# A nanobody interface with a Vibrio ANR family transcriptional regulator

The starting design is a 113-residue nanobody that sets all three CDR loops against a largely helical surface of its target, an ANR family transcriptional regulator from Vibrio. All structures and outcomes here are computed predictions, and real binding may differ.

Target sequence: MNSRKKTYLELAQKAVREERRRDWLEAANFWLGASQNAYGINLEWSKVRFDFCCIRYGIRPSTFSTHYFQEKGIRSPFTRF

Starting design: DVQLQASGGGSVQAGGSLRLSCVASQNIEDAFNMGWYRQVPGSQRERVALIVFDRIEYAGSVEGRFTISRDNAKNSIYLQMNNLKPEDSAVYYCRAVINLPYWGQGTQVTVSS

Co-folded model of the target and the binder:
């Protein structure tokens, strides 16, 4: 397992733990960090979870998510809405 | 790595004011969120004031007394604390979430009655 994939898993696990504690902002923080170390399906998953956690916290993720993920060259499921 | 340096703490009598500053070592314009937390020994660190995107949020205990602001040109965020109370005494930490979460070292605020 390469270093980036190991880092992704650590951050995603922290994000999941914060989701279970219903600390939605902190979960979003860790999902954002996880996305830095993600490719393919993991990148798509981390951005889906990031947006979900933002919504649960009570913020609209579309502006930030559109800006952030378009800079990474990855289309967000929320960029078309 | 991003470094956050907090300053402006000190001792003040109840009813007084202090202004905290936090300087980042890189651009904070596109941060996901940034703000101030505080901690009293033996307690969990609590959120005080946050900027999340373009939205500002305050803890109920400080609303109306504290004001968070930022200056992107100086890579800085500020906390203006007015009408300070003894229960506001804590170590205040700045935090910024840019690509990853970053913490400052903290600055002590002590409010005497």
């Amino acid at each position: 397992m390469n270093s980036r994939k190991k880092t992704y898993l650590e951050l995603a696990q922290k994000a999941v733990r914060e989701e279970r504690r219903r600390d939605w902002l902190e979960a979003a923080n860790f999902w954002l960090g996880a996305s830095q170390n993600a490719y393919g399906i993991n990148l798509e998953w981390s951005k889906v979870r990031f947006d979900f956690c933002c919504i649960r916290y009570g913020i609209r993720p579309s502006t930030f998510s559109t800006h952030y993920f378009q800079e990474k060259g990855i289309r967000s499921p929320f960029t078309r809405f | 790595d991003v470094q956050l340096q907090a300053s402006g703490g000190g001792s003040v009598q109840a009813g007084g004011s202090l202004r905290l500053s936090c300087v980042a070592s890189q651009n904070i314009e596109d941060a996901f969120n940034m703000g101030w937390y505080r901690q009293v020994p033996g307690s969990q660190r609590e959120r005080v004031a946050l900027i999340v995107f373009d939205r500002i949020e305050y803890a109920g205990s400080v609303e109306g007394r504290f004001t968070i602001s930022r200056d992107n040109a100086k890579n800085s965020i500020y906390l203006q604390m007015n009408n300070l109370k003894p229960e506001d005494s804590a170590v205040y930490y700045c935090r910024a979430v840019i690509n990853l979460p970053y913490w400052g070292q903290g600055t002590q605020v002590t409010v005497s009655s």

Numbering is sequential along each chain, not by an antibody scheme. Binder Phe32 sits in a hydrophobic patch formed by target Leu25, Ala28, Leu32, Phe50, Cys54, Ile59 and Phe64, with binder Val52 and Phe53 alongside. Binder Arg47 and Arg95 form salt bridges with target Asp23 and Glu26, respectively. Binder Asn33, Arg55 and Glu57 hydrogen-bond to target Asn29, the Gly58 backbone and Tyr57, in that order.

## The hydrophobic patch and target Asn29

Trial 1 combines F32V and L100Q, replacing the CDR1 ring in the patch and a CDR3 leucine against target Leu11. The variant ranks far worse than the start and has no reliable placement. Valine probably leaves the patch underfilled, although the two effects cannot be separated.

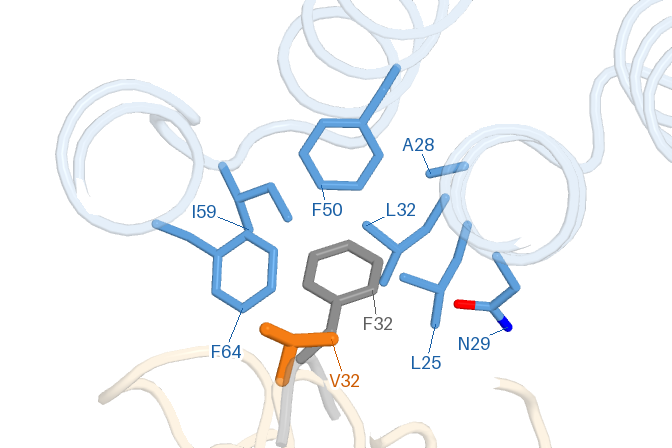
F32V overlaid on the earlier pose near target Leu25, Leu32 and Phe50, with the old side chain gray, the new one orange and target residues blue. Dashes in these pictures mark polar contacts in a single prediction; only those that persist from model to model count as bonds in the text.

Trial 2 makes V52I in CDR2, where valine rests on target Ile59. It outperforms the start in silico and is carried forward. Isoleucine keeps that contact and reaches target Leu25 and Tyr57, suggesting that its extra carbon fills spare nonpolar space.

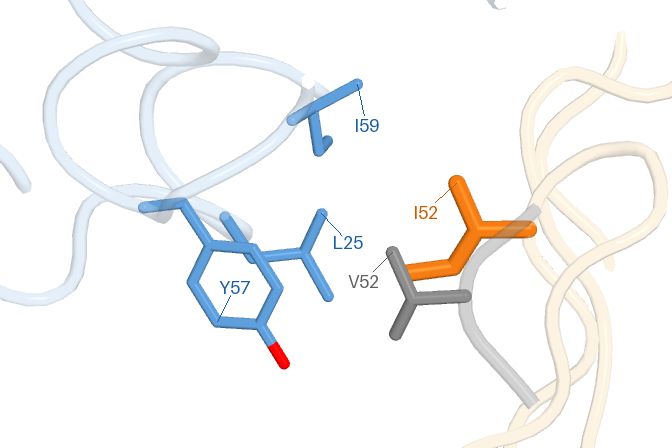
V52I with target Leu25, Tyr57 and Ile59.

Trial 3 introduces V97L in CDR3, where valine lies against target Asn29. It is predicted to diminish binding sharply relative to the best design so far. Leucine still meets target Asn29, but binder Pro101 no longer does, so the longer side chain may disturb the loop's fit.

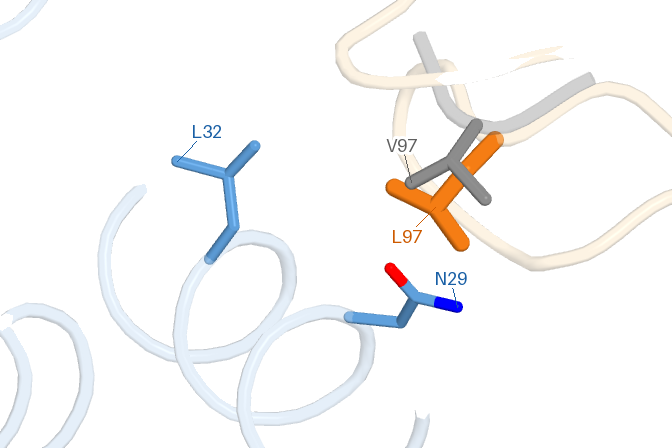
V97L with target Asn29 and Leu32.

Trial 4 joins F32L, F53Y and P101L. Binder Phe32 occupies the patch, Phe53 contacts target Phe64 and Tyr68, and binder Pro101 meets target Asn29 and Phe30. The set is predicted to be very damaging, and its pose is uncertain. Losing the CDR1 ring is one plausible cause.

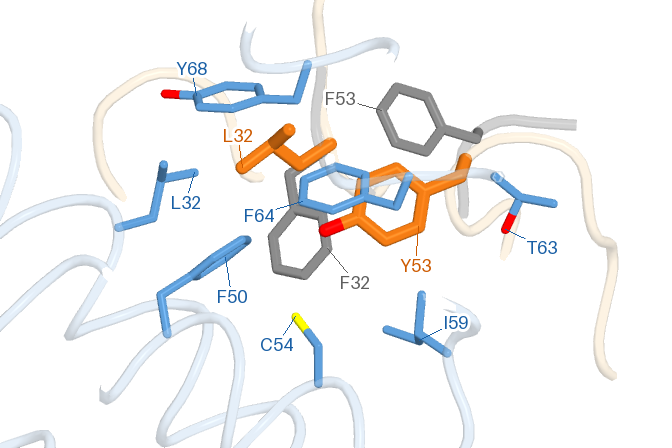
F32L and F53Y overlaid on the earlier pose near target Phe50, Phe64 and Tyr68.

## The CDR3 and CDR2 contacts

Trial 5 applies R95P, V97I and N99Q. The original residues respectively pair with target Glu26, rest on Asn29, and graze Leu32, Gly33 and Gln36. The variant underperforms heavily in silico, with no dependable pose. Proline cannot form the salt bridge and may also distort the base of CDR3.

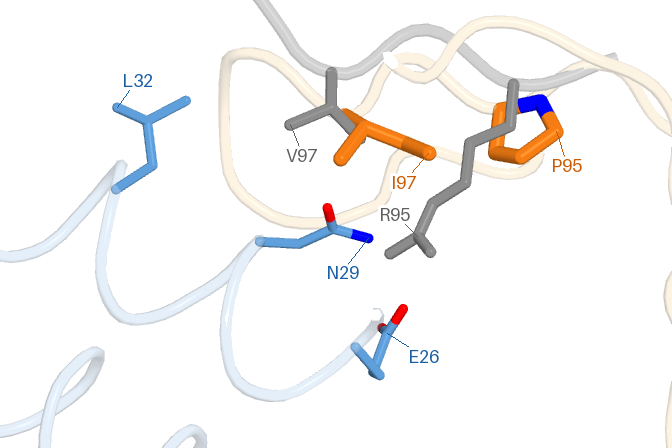
V97I and R95P overlaid on the earlier pose near target Glu26, Asn29 and Leu32.

Trial 6 tests P101I, replacing the proline against target Asn29 and Phe30. It is predicted to be tolerated, ranking about the same, and is not retained. Isoleucine keeps both contacts. Binder Asn99 gains target Gln36, perhaps offsetting the loss of packing by binder Arg47 and Leu100 against target Leu25 and Leu11.

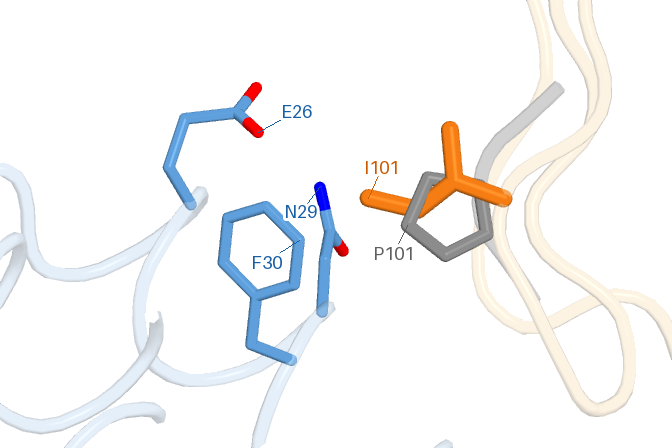
P101I with target Glu26, Asn29 and Phe30.

Trial 7 pairs F53H with R55E, altering the ring against target Phe64 and Tyr68 and the arginine bonded to the target Gly58 backbone. The pair is expected to hurt greatly, and no clear pose emerges. Histidine may be too polar for these aromatic neighbors, and glutamate cannot donate a hydrogen bond to a backbone carbonyl.

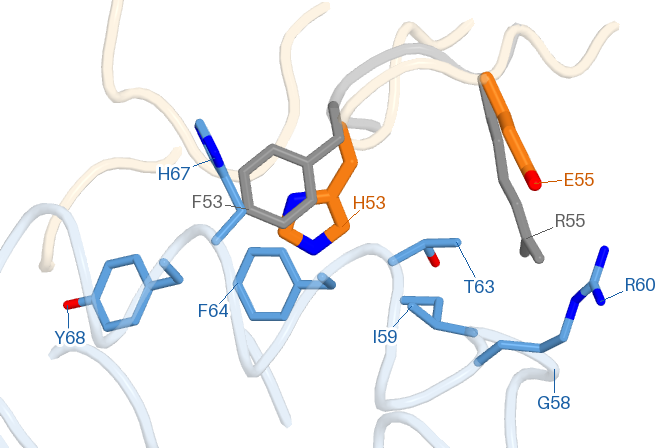
F53H and R55E overlaid on the earlier pose near target Gly58, Phe64 and Tyr68.

Trial 8 makes L50W and R95A. Binder Leu50 brushes target Leu25 and Tyr57, while binder Arg95 pairs with target Glu26. The variant ranks far worse and cannot be placed reliably. Crowding by tryptophan, loss of the charge pair or both could be responsible.

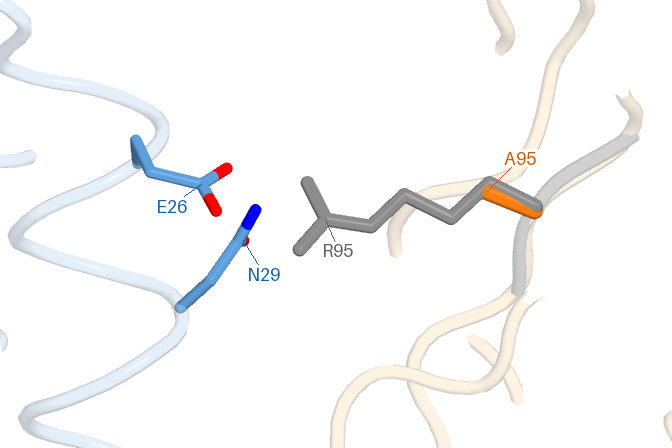
R95A overlaid on the earlier pose near target Glu26 and Asn29.

Trial 9 introduces I52R and V97H. The isoleucine contacts target Leu25, Tyr57 and Ile59, and the valine meets target Asn29. The pair is predicted to diminish binding severely, leaving the pose unresolved. Burying a charge among nonpolar residues is probably costly, and histidine may crowd CDR3.

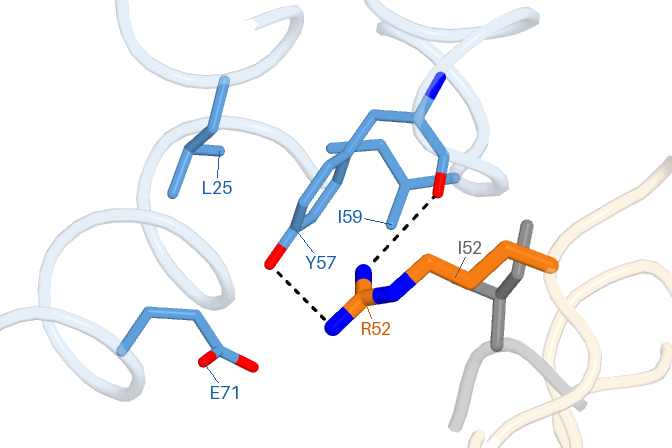
I52R with target Leu25, Tyr57, Ile59 and Glu71.

Trial 10 tests F53R alone, replacing the ring against target Phe64 and Tyr68. It is predicted to be highly damaging, with no trustworthy placement. This single change suggests that the site needs a hydrophobic ring, for which a flexible, charged chain is a poor substitute.

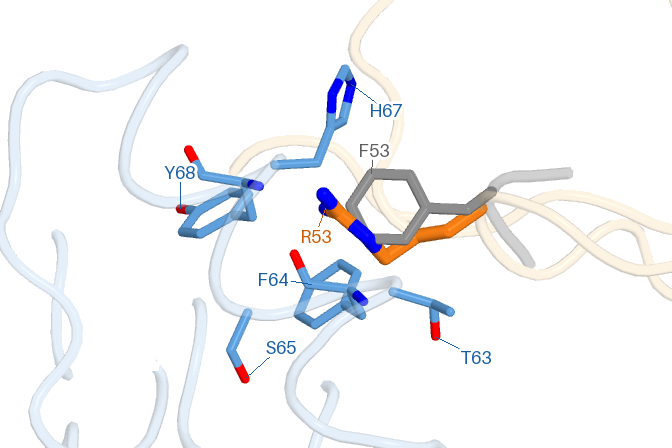
F53R overlaid on the earlier pose near target Thr63, Phe64 and Tyr68.

Trial 11 makes P101E at the proline beside target Asn29 and Phe30. It ranks level with the best design so far and is not kept. Glutamate only skims target Phe30, and binder Leu100 loses target Leu11. In possible compensation, binder Arg47 gains a salt bridge to target Glu26 and binder Asn99 meets target Gln36.

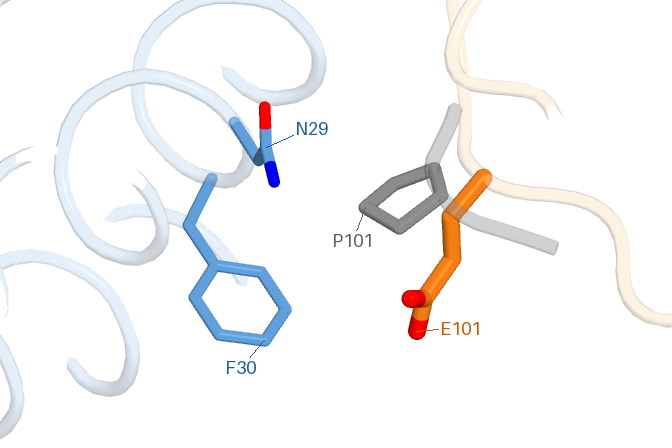
P101E with target Asn29 and Phe30.

Trial 12 combines R55N, R95K and N99D. The arginines engage the target's Gly58 backbone and Glu26, while the asparagine lightly touches target Leu32, Gly33 and Gln36. The variant underperforms greatly in silico, without a settled pose. Shorter side chains may fail to reproduce the arginine contacts, even though lysine preserves the charge.

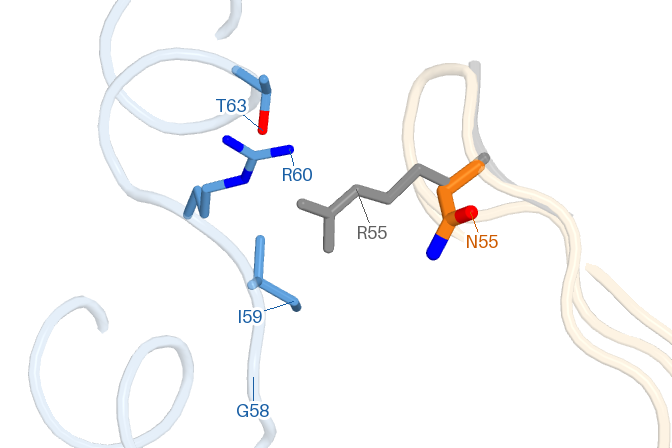
R55N overlaid on the earlier pose near target Gly58, Ile59 and Arg60.

## The rim near target Gln36

Trial 13 applies D30N, L100N and P101I. Binder Asp30 has no persistent contact, the leucine lies against target Leu11 and Gly33, and the proline meets target Asn29 and Phe30. The set is predicted to be advantageous, and all three mutations join V52I. Binder Asn30 grazes target Phe64, binder Asn100 brushes target Gly33 and Gln36, and binder Ile101 keeps the proline's partners. Binder Asn99 also settles against target Gln36. These modest contact changes do not clearly explain the gain.

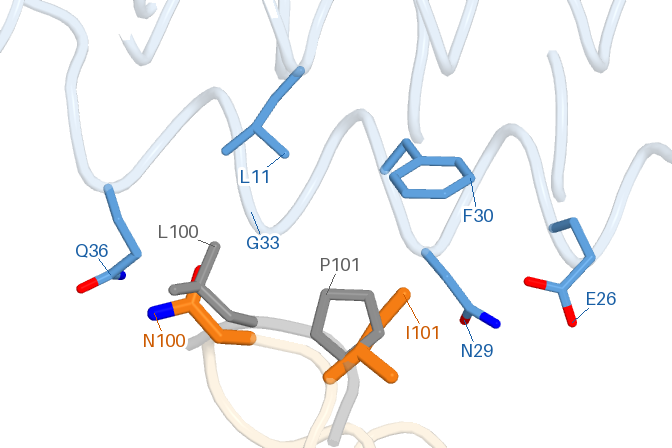
P101I and L100N with target Leu11, Asn29, Phe30, Gly33 and Gln36.

Trial 14 introduces R95Y, V97R and N99S at residues contacting target Glu26, Asn29 and Gln36, respectively. It ranks far worse than the best design so far, and its placement is doubtful. Salt bridge loss and excess bulk at binder position 97 are both plausible causes.

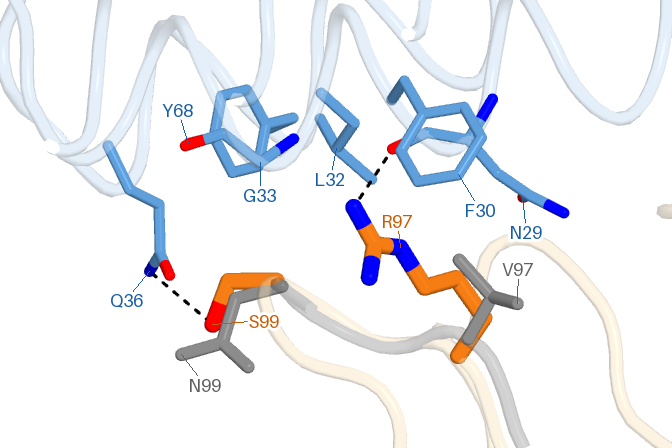
N99S and V97R with target Asn29, Leu32 and Gln36.

## The aromatic contacts and target Glu26

Trial 15 joins F32Y, R95Y and N99S, changing the ring in the patch and the partners of target Glu26 and Gln36. The combination is expected to hurt severely and yields no convincing pose. A hydroxyl may suit the nonpolar patch poorly, but the missing salt bridge could equally account for the result.

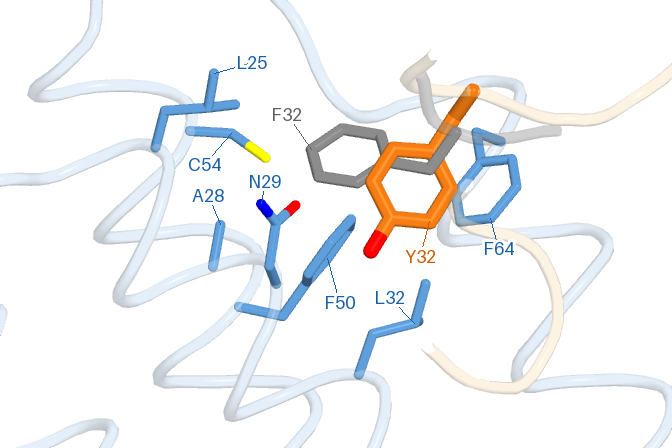
F32Y overlaid on the earlier pose near target Leu25, Leu32 and Phe50.

Trial 16 makes F53Q and N100F. Binder Phe53 now rests on target Ile59 and Phe64, and binder Asn100 skims target Gly33 and Gln36. The variant ranks far worse, with an uncertain orientation. A ring added at the rim apparently cannot make up for one removed from CDR2.

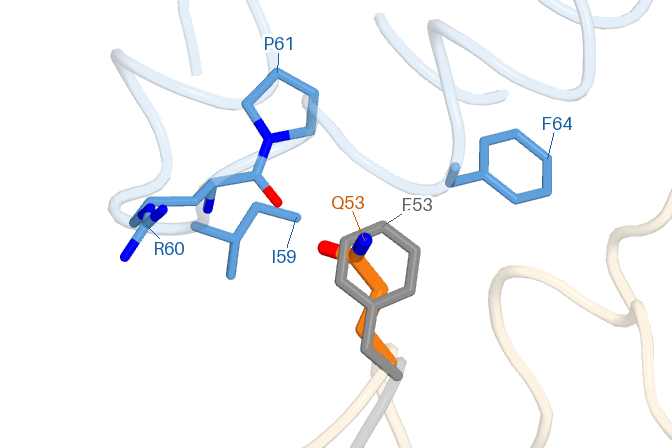
F53Q overlaid on the earlier pose near target Ile59, Pro61 and Phe64.

Trial 17 pairs F32W with V97T. The phenylalanine contacts target Leu25, Ala28, Leu32, Phe50, Cys54 and Ile59, and the valine meets target Asn29. The pair is predicted to boost binding, and both mutations are carried forward. Tryptophan keeps target Leu25, Leu32 and Phe50 while exchanging the others for Asn29, Phe69, Pro77 and Phe78. Threonine, similar in shape to valine, stays against target Asn29.

Binder Glu29 now reaches target Ile74, and binder Asn30 and Tyr37 hydrogen-bond to the target's Arg75 backbone and Glu26, although binder Ile52 loses target Leu25. The larger ring may help engage the target's C-terminal segment, but neither mutation is tested alone.

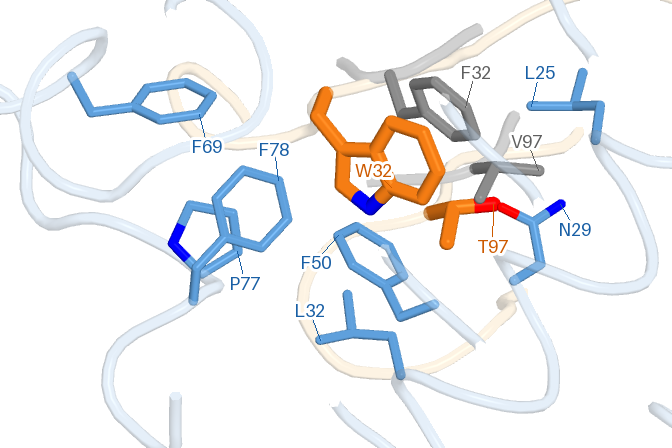
F32W and V97T with target Asn29, Phe50, Phe69, Pro77 and Phe78.

Trial 18 applies I52V and R95Q. The isoleucine lies against target Tyr57 and Ile59, and the arginine pairs with target Glu26. The variant underperforms the best design so far by a wide margin in silico. Valine only grazes target Pro77, and glutamine finds no stable partner. Binder Tyr37 and Arg47 both lose target Glu26, and binder Trp32 loses target Asn29, suggesting that binder Arg95 may support a wider polar network.

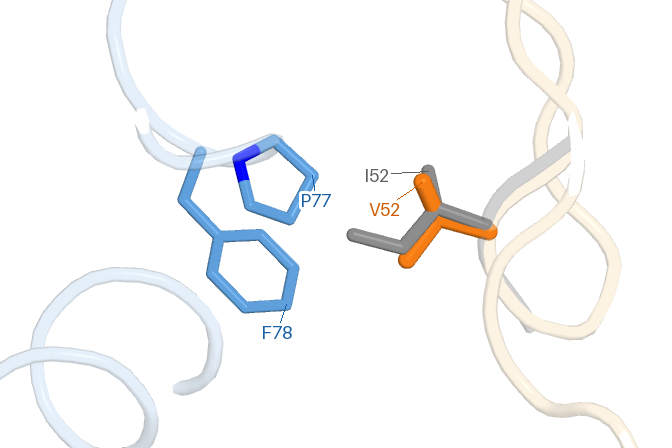
I52V near target Pro77 and Phe78, with the old binder overlaid on the new pose.

Trial 19 combines W32F and F53Q. The tryptophan spans the patch and the target's C-terminal segment, while binder Phe53 contacts target Ile59, Thr63, Phe64, Tyr68, Phe69 and Phe78. The pair is predicted to be very damaging. Binder Phe32 resumes its earlier contacts, and binder Gln53 and Thr97 hydrogen-bond to the target's Arg60 backbone and Asn29. Binder Glu29, Asn30 and Leu50 lose target Ile74, Arg75 and Leu25, respectively. The new hydrogen bonds seem insufficient to replace the aromatic packing.

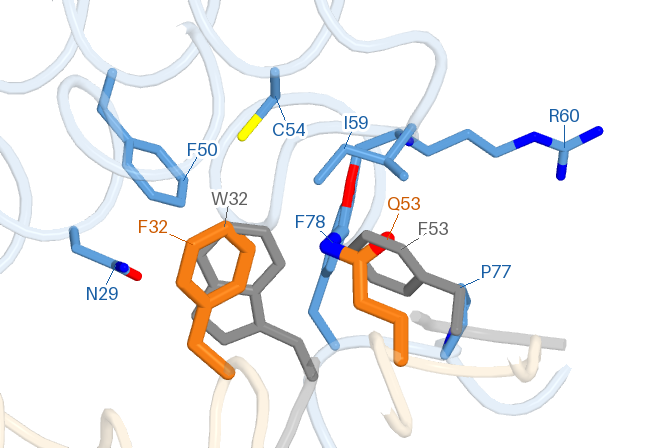
W32F and F53Q with target Phe50, Ile59, Arg60, Pro77 and Phe78.

## The whole interface

The best design overall comes from trial 17. It carries D30N, F32W, V52I, V97T, L100N and P101I, ranks far better than the start, and has a confidently predicted interface.

Final design: DVQLQASGGGSVQAGGSLRLSCVASQNIENAWNMGWYRQVPGSQRERVALIIFDRIEYAGSVEGRFTISRDNAKNSIYLQMNNLKPEDSAVYYCRATINNIYWGQGTQVTVSS

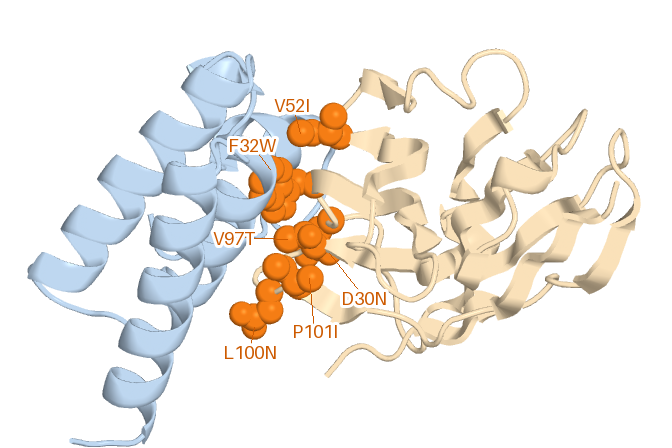
The final complex, with the target pale blue, the binder pale orange and side chains that differ from the start as orange spheres.

The predictions favor an aromatic core of binder Trp32 and Phe53, covering the target's hydrophobic patch and its Phe64, Tyr68, Phe69 and Phe78. Beside these rings, binder position 52 prefers isoleucine to valine against target Tyr57 and Ile59.

Around the core, they favor keeping binder Arg95, Arg47 and Tyr37 directed at target Glu26. Every variant replacing binder Arg95 ranks far worse, although each also carries other mutations. Binder Asp54, Arg55 and Glu57 add polar contacts with target Lys72, Gly58 and Tyr57. Binder position 97 appears to need a compact valine or threonine against target Asn29, whereas binder position 101 accepts proline, isoleucine or glutamate.

The predictions argue against small aliphatic residues at binder position 32, polar or charged replacements at 52 and 53, added bulk at 97, and giving up the arginine at 95.